Designing an antibody Fv against a Limosilactobacillus heavy metal-binding domain-containing protein

Target sequence: MEAVDEITLTTTEKIPENDYRIIGLVFGTATGEEKASAHEQAIKVLRDKAKRVGADVVVAMRFESTSSIVTAYGTAVKIVK

Starting design: VH: QVQLQESGPGLVKPSETLSLTCTVSGFSVSKHLWHWVRQAPGKGLEWLGVILNKELVDYNTPFTSRLTISVDTSKNQFSLKLSSVTAADTAVYYCARERVQAFDHWGQGTLVTVSS VL: EIVLTQSPDFQSVTPKEKVTITCRASQSVGIGLHWYQQKPDQSPKLLIKHISSLESGIPSRFSGSGSGTDFTLTINSLEAEDAATYYCQQSDFLPFTFGQGTKLEIK

The predicted pose of the binder on its target:
Amino acid sequence: MEAVDEITLTTTEKIPENDYRIIGLVFGTATGEEKASAHEQAIKVLRDKAKRVGADVVVAMRFESTSSIVTAYGTAVKIVK
Amino acid sequence: QVQLQESGPGLVKPSETLSLTCTVSGFSVSKHLWHWVRQAPGKGLEWLGVILNKELVDYNTPFTSRLTISVDTSKNQFSLKLSSVTAADTAVYYCARERVQAFDHWGQGTLVTVSS
Amino acid sequence: EIVLTQSPDFQSVTPKEKVTITCRASQSVGIGLHWYQQKPDQSPKLLIKHISSLESGIPSRFSGSGSGTDFTLTINSLEAEDAATYYCQQSDFLPFTFGQGTKLEIK
Repeated sequence: MEAVDEITLTTTEKIPENDYRIIGLVFGTATGEEKASAHEQAIKVLRDKAKRVGADVVVAMRFESTSSIVTAYGTAVKIVK
Repeated sequence: QVQLQESGPGLVKPSETLSLTCTVSGFSVSKHLWHWVRQAPGKGLEWLGVILNKELVDYNTPFTSRLTISVDTSKNQFSLKLSSVTAADTAVYYCARERVQAFDHWGQGTLVTVSS
Repeated sequence: EIVLTQSPDFQSVTPKEKVTITCRASQSVGIGLHWYQQKPDQSPKLLIKHISSLESGIPSRFSGSGSGTDFTLTINSLEAEDAATYYCQQSDFLPFTFGQGTKLEIK
């Protein structure tokens, strides 16, 4: 089992550190009987998607929902040192 | 009621730029993800790209060098520009609204013919 | 890129029969699989989102199922108005992709 570094999620469009490379839009979608649980699951899926594309951060994160479907999305970025 | 309407020239010469606008009514263009999809005559659907704003936009890989999608919140519109067109770009072009990853509203589509 | 392959490409069907259309993804797409109907000279219309969620206003004779890489659209008791081309679409990863389409005709 690897130690898991959580992908940073922010609703802001910028991160305090200067340079980053935009990877692209990523989505995490979940369903559930309770919306609070579906939001939590959507975030977990979003982090996994961001990790799979090599991102360090997801910026401009937002939620959207209809009924019991919740999507978290934002721009996956890679910090450039 | 949400309505989307594509507009723009129906005929474009090869090597020129195809330019289309989608006018949105019933929702604010700034509140949703908006997509362009095209369909060549007798063919299937091809996803072109998505926009929320100028910092949240993405394009299908074959189009990254030629395609620009933009939004104009003051007119409640979003637009497509595709440069250096060829006959292969002849298609019906659709604008679409996304809700939770699915396209729940589509424009009527506009045929753009690329012909010399 | 995730490739979606539909089967069959074309089917001629008698009214009142059950129709099954399949969509196979080249890799798992989670719940990000949707179905659209397109009648001649019309825009696509969302039928089913996230595998099995029926869009508002769509008749209950339409249903969706599947998981992983294998998905199915079912029309129970086909009606004449269901003559159309049907597309699956994935939204699990960009670029979003569509299946090649399945055209249904009524005998």

The site on this heavy metal-binding domain-containing protein is mostly a surface of beta strands. It offers nonpolar and aromatic side chains at L25, F27, I69 and Y73, hydroxyls at T29 and T71, and charges at R62 and E64, while a helix contributes K49. Binder residues carry H: for the heavy chain or L: for the light chain and are numbered sequentially along each. Target residues have no prefix.

All structures and outcomes described here are computed predictions of the binding interface, not measurements. Each variant is built on and compared with the running best, initially the starting design.

1. What happens with H:L56R/L:F93Y, in CDR-H2 and CDR-L3? Prediction: the pair is expected to reduce affinity sharply. H:L56 originally rests against L25, and L:F93 against K49 and R52, but the variant cannot be placed reliably on the target. Adding a charge and a hydroxyl may disturb this packing, though neither swap can be blamed alone.

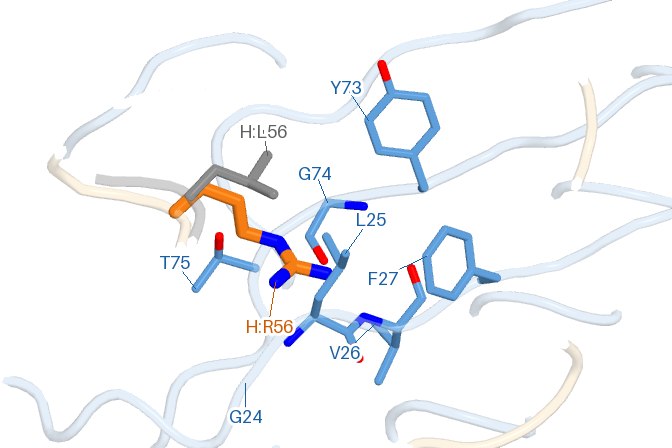
H:L56R is overlaid on the earlier pose near target L25, F27, Y73 and T75, with the old side chain gray, the new one orange and target residues blue. In every panel, a dashed line is a polar contact in that particular model; the description keeps to bonds found in a majority of the models.

2. How does H:L33I/L:L94G, in CDR-H1 and CDR-L3, fare? Prediction: it binds far more weakly in the model. Both leucines touch F27, with H:L33 also reaching Y73 and L:L94 reaching L25. No dependable pose emerges after the swaps. Isoleucine branches closer to the backbone and glycine has no side chain, so either could spoil the nonpolar cover over F27.

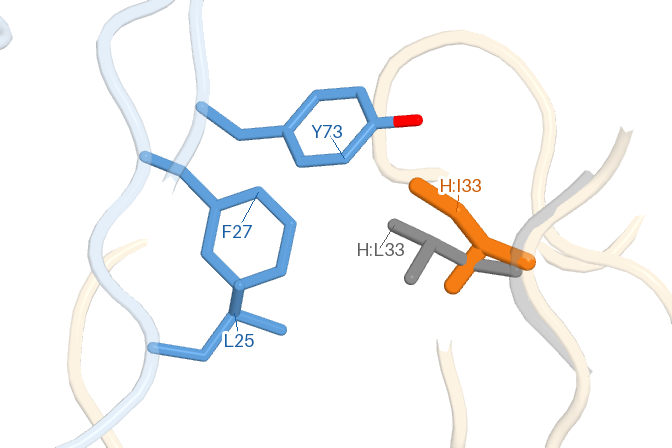
H:L33I is overlaid on the earlier pose beside target L25, F27 and Y73.

3. What does L:D92T do in CDR-L3? Prediction: it greatly weakens computed binding. The aspartate holds K49 through a salt bridge and a backbone hydrogen bond. With threonine, the binder's position becomes uncertain. Since threonine has the same backbone groups but no charge, losing the salt bridge is the likely cause.

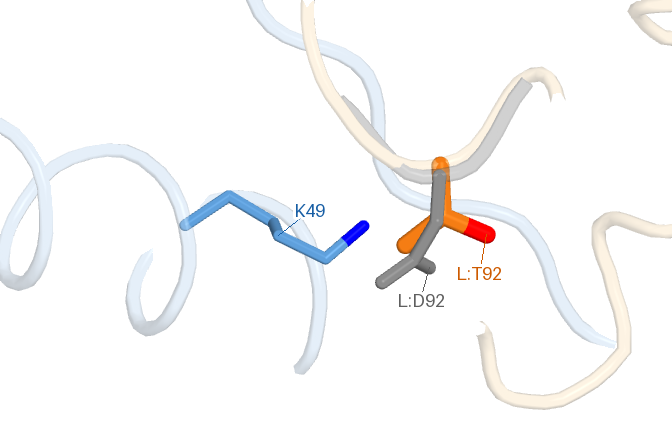
L:D92T is superimposed on the earlier pose next to target K49.

4. What follows from H:L52D/H:R99H, in CDR-H2 and CDR-H3? Prediction: the variant is far inferior by the score. H:L52 lies against R62, while H:R99 forms a salt bridge with E64 and a hydrogen bond to the S65 backbone. Aspartate could in principle pair with R62, but no trustworthy arrangement appears. Lost leucine packing, the shorter and mostly neutral histidine, or both may be responsible.

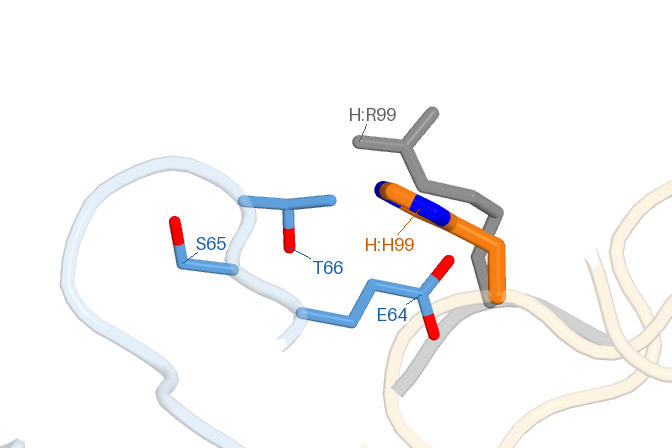
H:R99H is overlaid on the earlier pose near target E64, S65 and T66.

5. How does CDR-H3 respond to H:V100G? Prediction: expected affinity is about the same, and the swap is not kept. Glycine preserves the backbone hydrogen bond to E64 but gives up valine's packing against E64, S65, T66 and I69. The bond from H:R99 to S65 also disappears, as do the contacts of L:I31 with A30 and L:K49 with I69. This suggests that the backbone matters more here than the side chain.

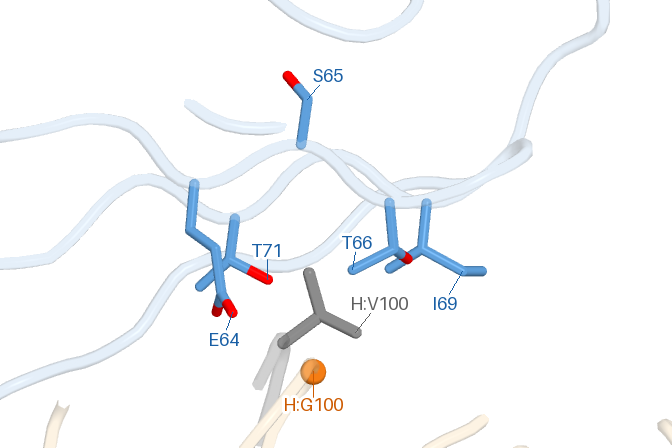
H:V100G is shown with target E64, S65, T66 and I69.

6. What is the effect of H:L33M in CDR-H1? Prediction: the variant is modelled to bind worse. Leucine sits against F27 and Y73, whereas the methionine variant gives no reliable contacts. Both side chains are nonpolar, so the aromatic patch may prefer leucine's compact shape to a longer, more flexible chain.

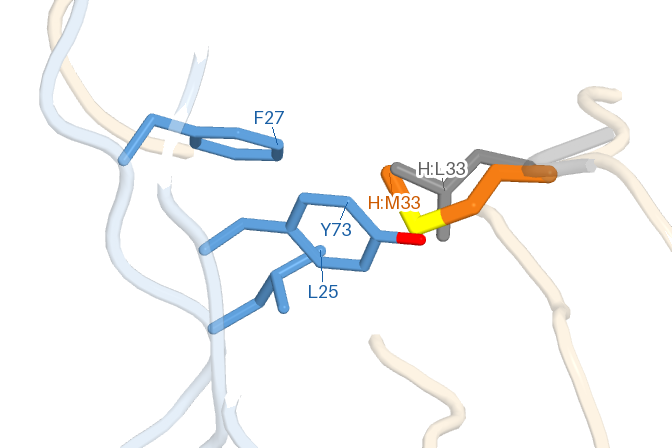
H:L33M appears beside target L25, F27 and Y73.

7. What about L:L94I in CDR-L3? Prediction: computed binding is essentially unchanged, and leucine stays. Isoleucine touches L25 and F27 just as leucine does. This position appears to accept a shift in branching when size and nonpolar character are preserved.

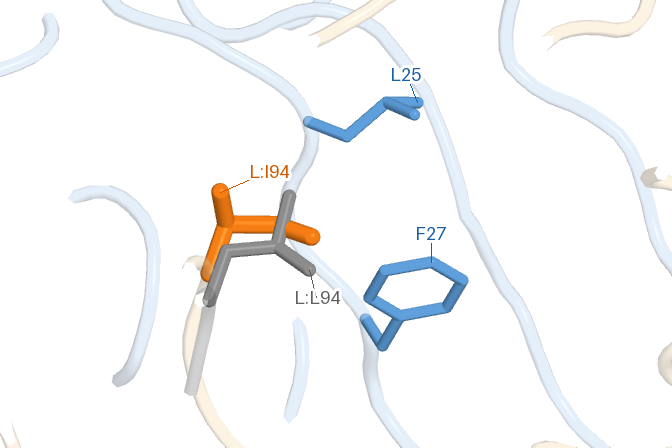
L:L94I is shown with target L25 and F27.

8. What does H:R99L do in CDR-H3? Prediction: it is expected to reduce affinity greatly. Leucine can reproduce neither arginine's salt bridge to E64 nor its side-chain hydrogen bonding, and the complex is no longer well defined. Because variant 5 loses the S65 bond at no evident cost, the charge pairing is probably the more important interaction.

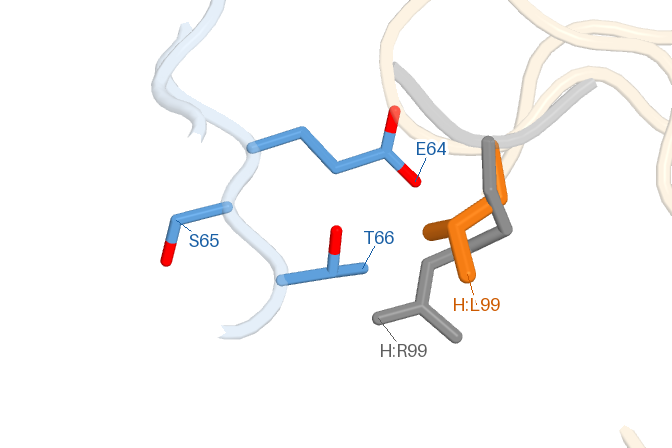
H:R99L is superimposed on the earlier pose beside target E64, S65 and T66.

9. How does the neighboring charge reversal, H:E98R, turn out? Prediction: modelled binding is much weaker. H:E98 lies near the similarly negative E64, so arginine looks attractive on paper, yet the variant finds no convincing placement. The contacts do not explain this, although the longer side chain may fit poorly at the base of CDR-H3.

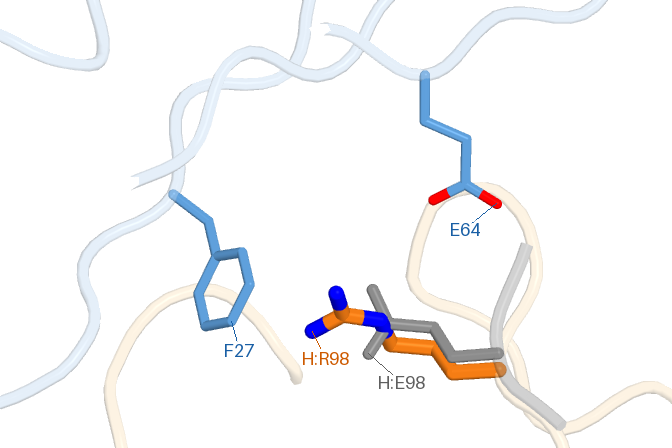
H:E98R is drawn with target F27 and E64.

10. What comes of H:L33W/H:E55K, in CDR-H1 and CDR-H2? Prediction: the pair is far inferior by the score, so the starting design remains the running best. Lysine removes a negative charge near E13, while tryptophan puts a large ring where leucine meets F27 and Y73. The resulting pose is unreliable. Crowding at H:33 is plausible, but the swaps' effects cannot be separated.

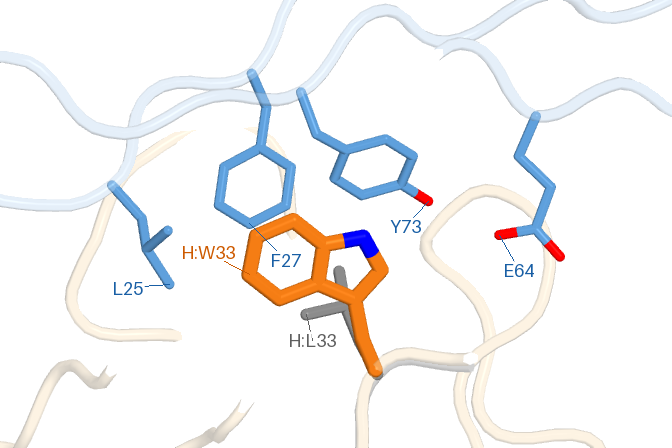
H:L33W is shown among target L25, F27, E64 and Y73.

11. What happens with H:D58S in CDR-H2? Prediction: the swap is expected to enhance affinity, and this variant becomes the running best. Aspartate makes a hydrogen bond to the L25 backbone, whereas serine has no consistent target contact here. The contacts therefore do not account for the gain. A small, neutral side chain may simply be less costly to bury beside nonpolar L25.

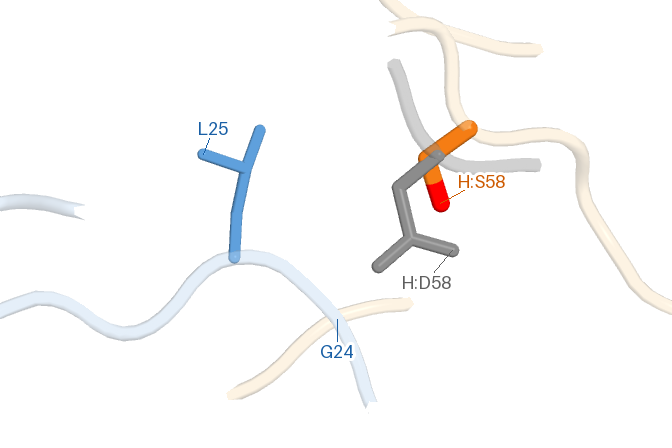
H:D58S appears next to target G24 and L25.

12. How does H:L56H fare in the same loop? Prediction: it weakens computed binding severely. In the running best, H:L56 nestles against L25 and T75, but with histidine the binder cannot be positioned with confidence. A polar ring seems a poor substitute for leucine, a reading also consistent with the arginine in variant 1.

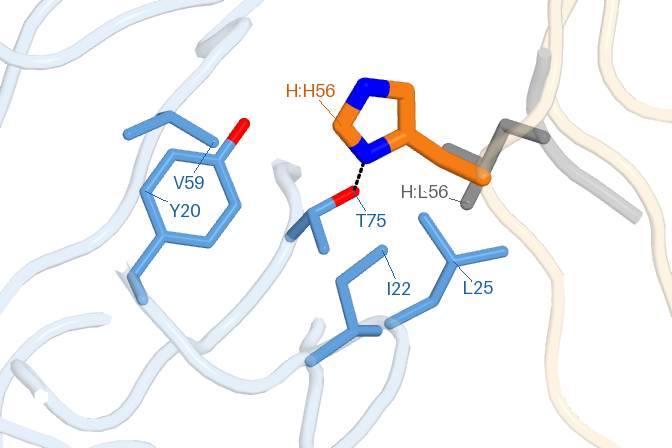
H:L56H is drawn with target I22, L25, V59 and T75.

13. What does H:E98R do now that H:D58S is in place? Prediction: the variant is again modelled to bind far worse. The glutamate only grazes F27 and E64, yet replacing it leaves the pose unresolved. A similar result on both backgrounds suggests that glutamate supports the loop's shape, or that arginine cannot be accommodated.

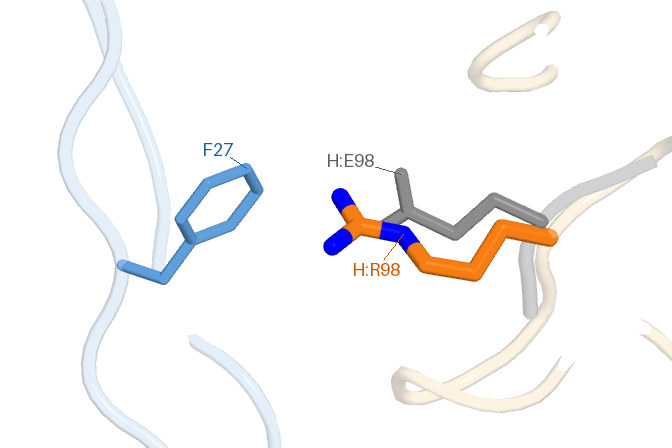
H:E98R is shown beside target F27.

14. What follows from H:V57T/L:F93L, in CDR-H2 and CDR-L3? Prediction: the variant is expected to bind more tightly, and both swaps are carried forward. H:V57 has no lasting target contact, while threonine brushes I22. L:F93 lies against K49, R52 and V53, while leucine only skims K49. Elsewhere, H:N53 gains a hydrogen bond to E13 and L:L94 loses contact with F27. The binder may settle differently, but neither swap can take the credit alone.

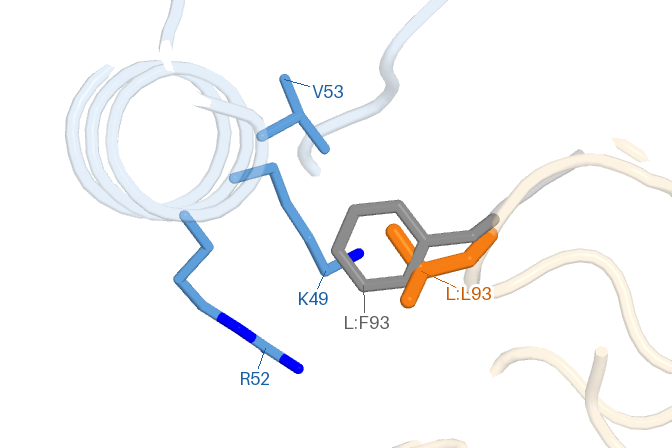
L:F93L is shown with target K49, R52 and V53.

15. What is the effect of L:G32N in CDR-L1? Prediction: it strengthens computed binding and joins the running best. Glycine makes no stable contact, whereas asparagine forms a hydrogen bond to T29. L:I31 also gains packing against I69, while H:R99 loses its packing against E64. Giving the target's threonine a polar partner probably explains the benefit.

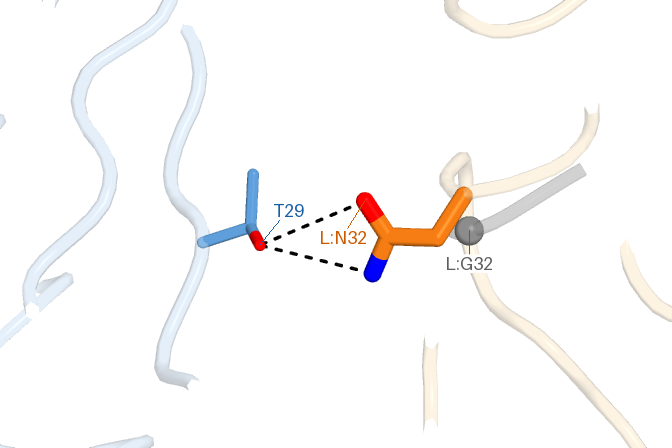
L:G32N appears beside target T29.

16. How does CDR-L3 respond to L:L94F? Prediction: the variant is expected to bind far more weakly and is set aside. Leucine now touches only L25, while phenylalanine reaches F27 too. H:V100 gains I69, and H:L56 moves from I22 to G24 and L25. However, H:V50 loses L25 and H:N53 loses its bond to E13. The larger ring may displace CDR-H2, costing more than its local packing returns.

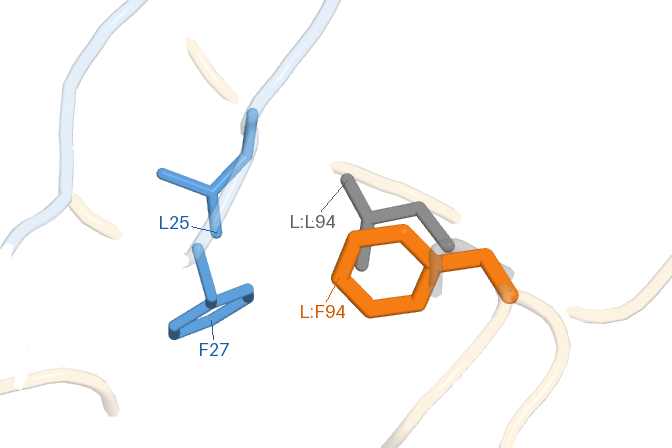
L:L94F is drawn with target L25 and F27.

The overall best is variant 15, which carries H:V57T/H:D58S/L:G32N/L:F93L. It is predicted to bind far better than the starting design, and its interface is modelled with confidence.

Final design: VH: QVQLQESGPGLVKPSETLSLTCTVSGFSVSKHLWHWVRQAPGKGLEWLGVILNKELTSYNTPFTSRLTISVDTSKNQFSLKLSSVTAADTAVYYCARERVQAFDHWGQGTLVTVSS VL: EIVLTQSPDFQSVTPKEKVTITCRASQSVGINLHWYQQKPDQSPKLLIKHISSLESGIPSRFSGSGSGTDFTLTINSLEAEDAATYYCQQSDLLPFTFGQGTKLEIK

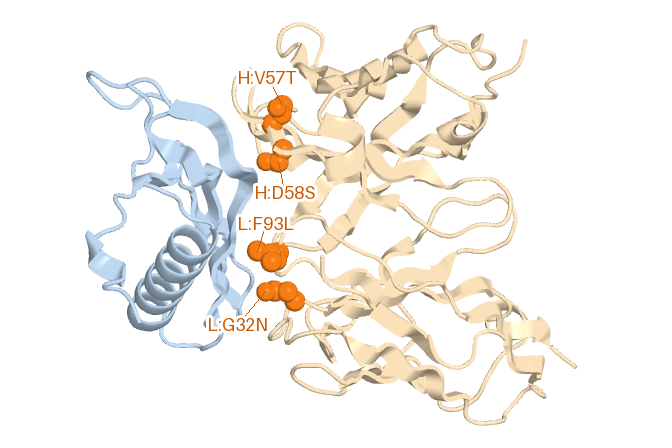
The whole final complex is shown with the target pale blue, the binder pale orange and the side chains that differ from the start as orange spheres.

The predictions favor moderately sized nonpolar side chains over the target's strands. In the final model, H:L33 covers L25, F27 and Y73, supported by H:V50, H:L52, L:L94 and the aromatic L:F96, while H:L56 meets I22, V59 and T75. Leucine is the preferred residue among those tried at H:33 and H:56, and leucine or isoleucine suits L:94.

Around this patch, they favor a negative charge at L:92 for K49 and neutral hydrogen-bonding groups, especially L:N32 for T29. H:S58 bonds to the L25 backbone in the final model, H:N53 to E13, and H:Q101 to T29 and T71. H:T57 and L:L93 are supported only as a pair, and H:100 seems to work mainly through its backbone. The predictions also favor keeping H:R99, although its early salt bridge is not among the final contacts.

The swaps to avoid, by these predictions, are rings at H:56 or L:94, a longer side chain at H:33, loss of charge at L:92 or H:99, and arginine at H:98, however inviting the nearby E64 looks.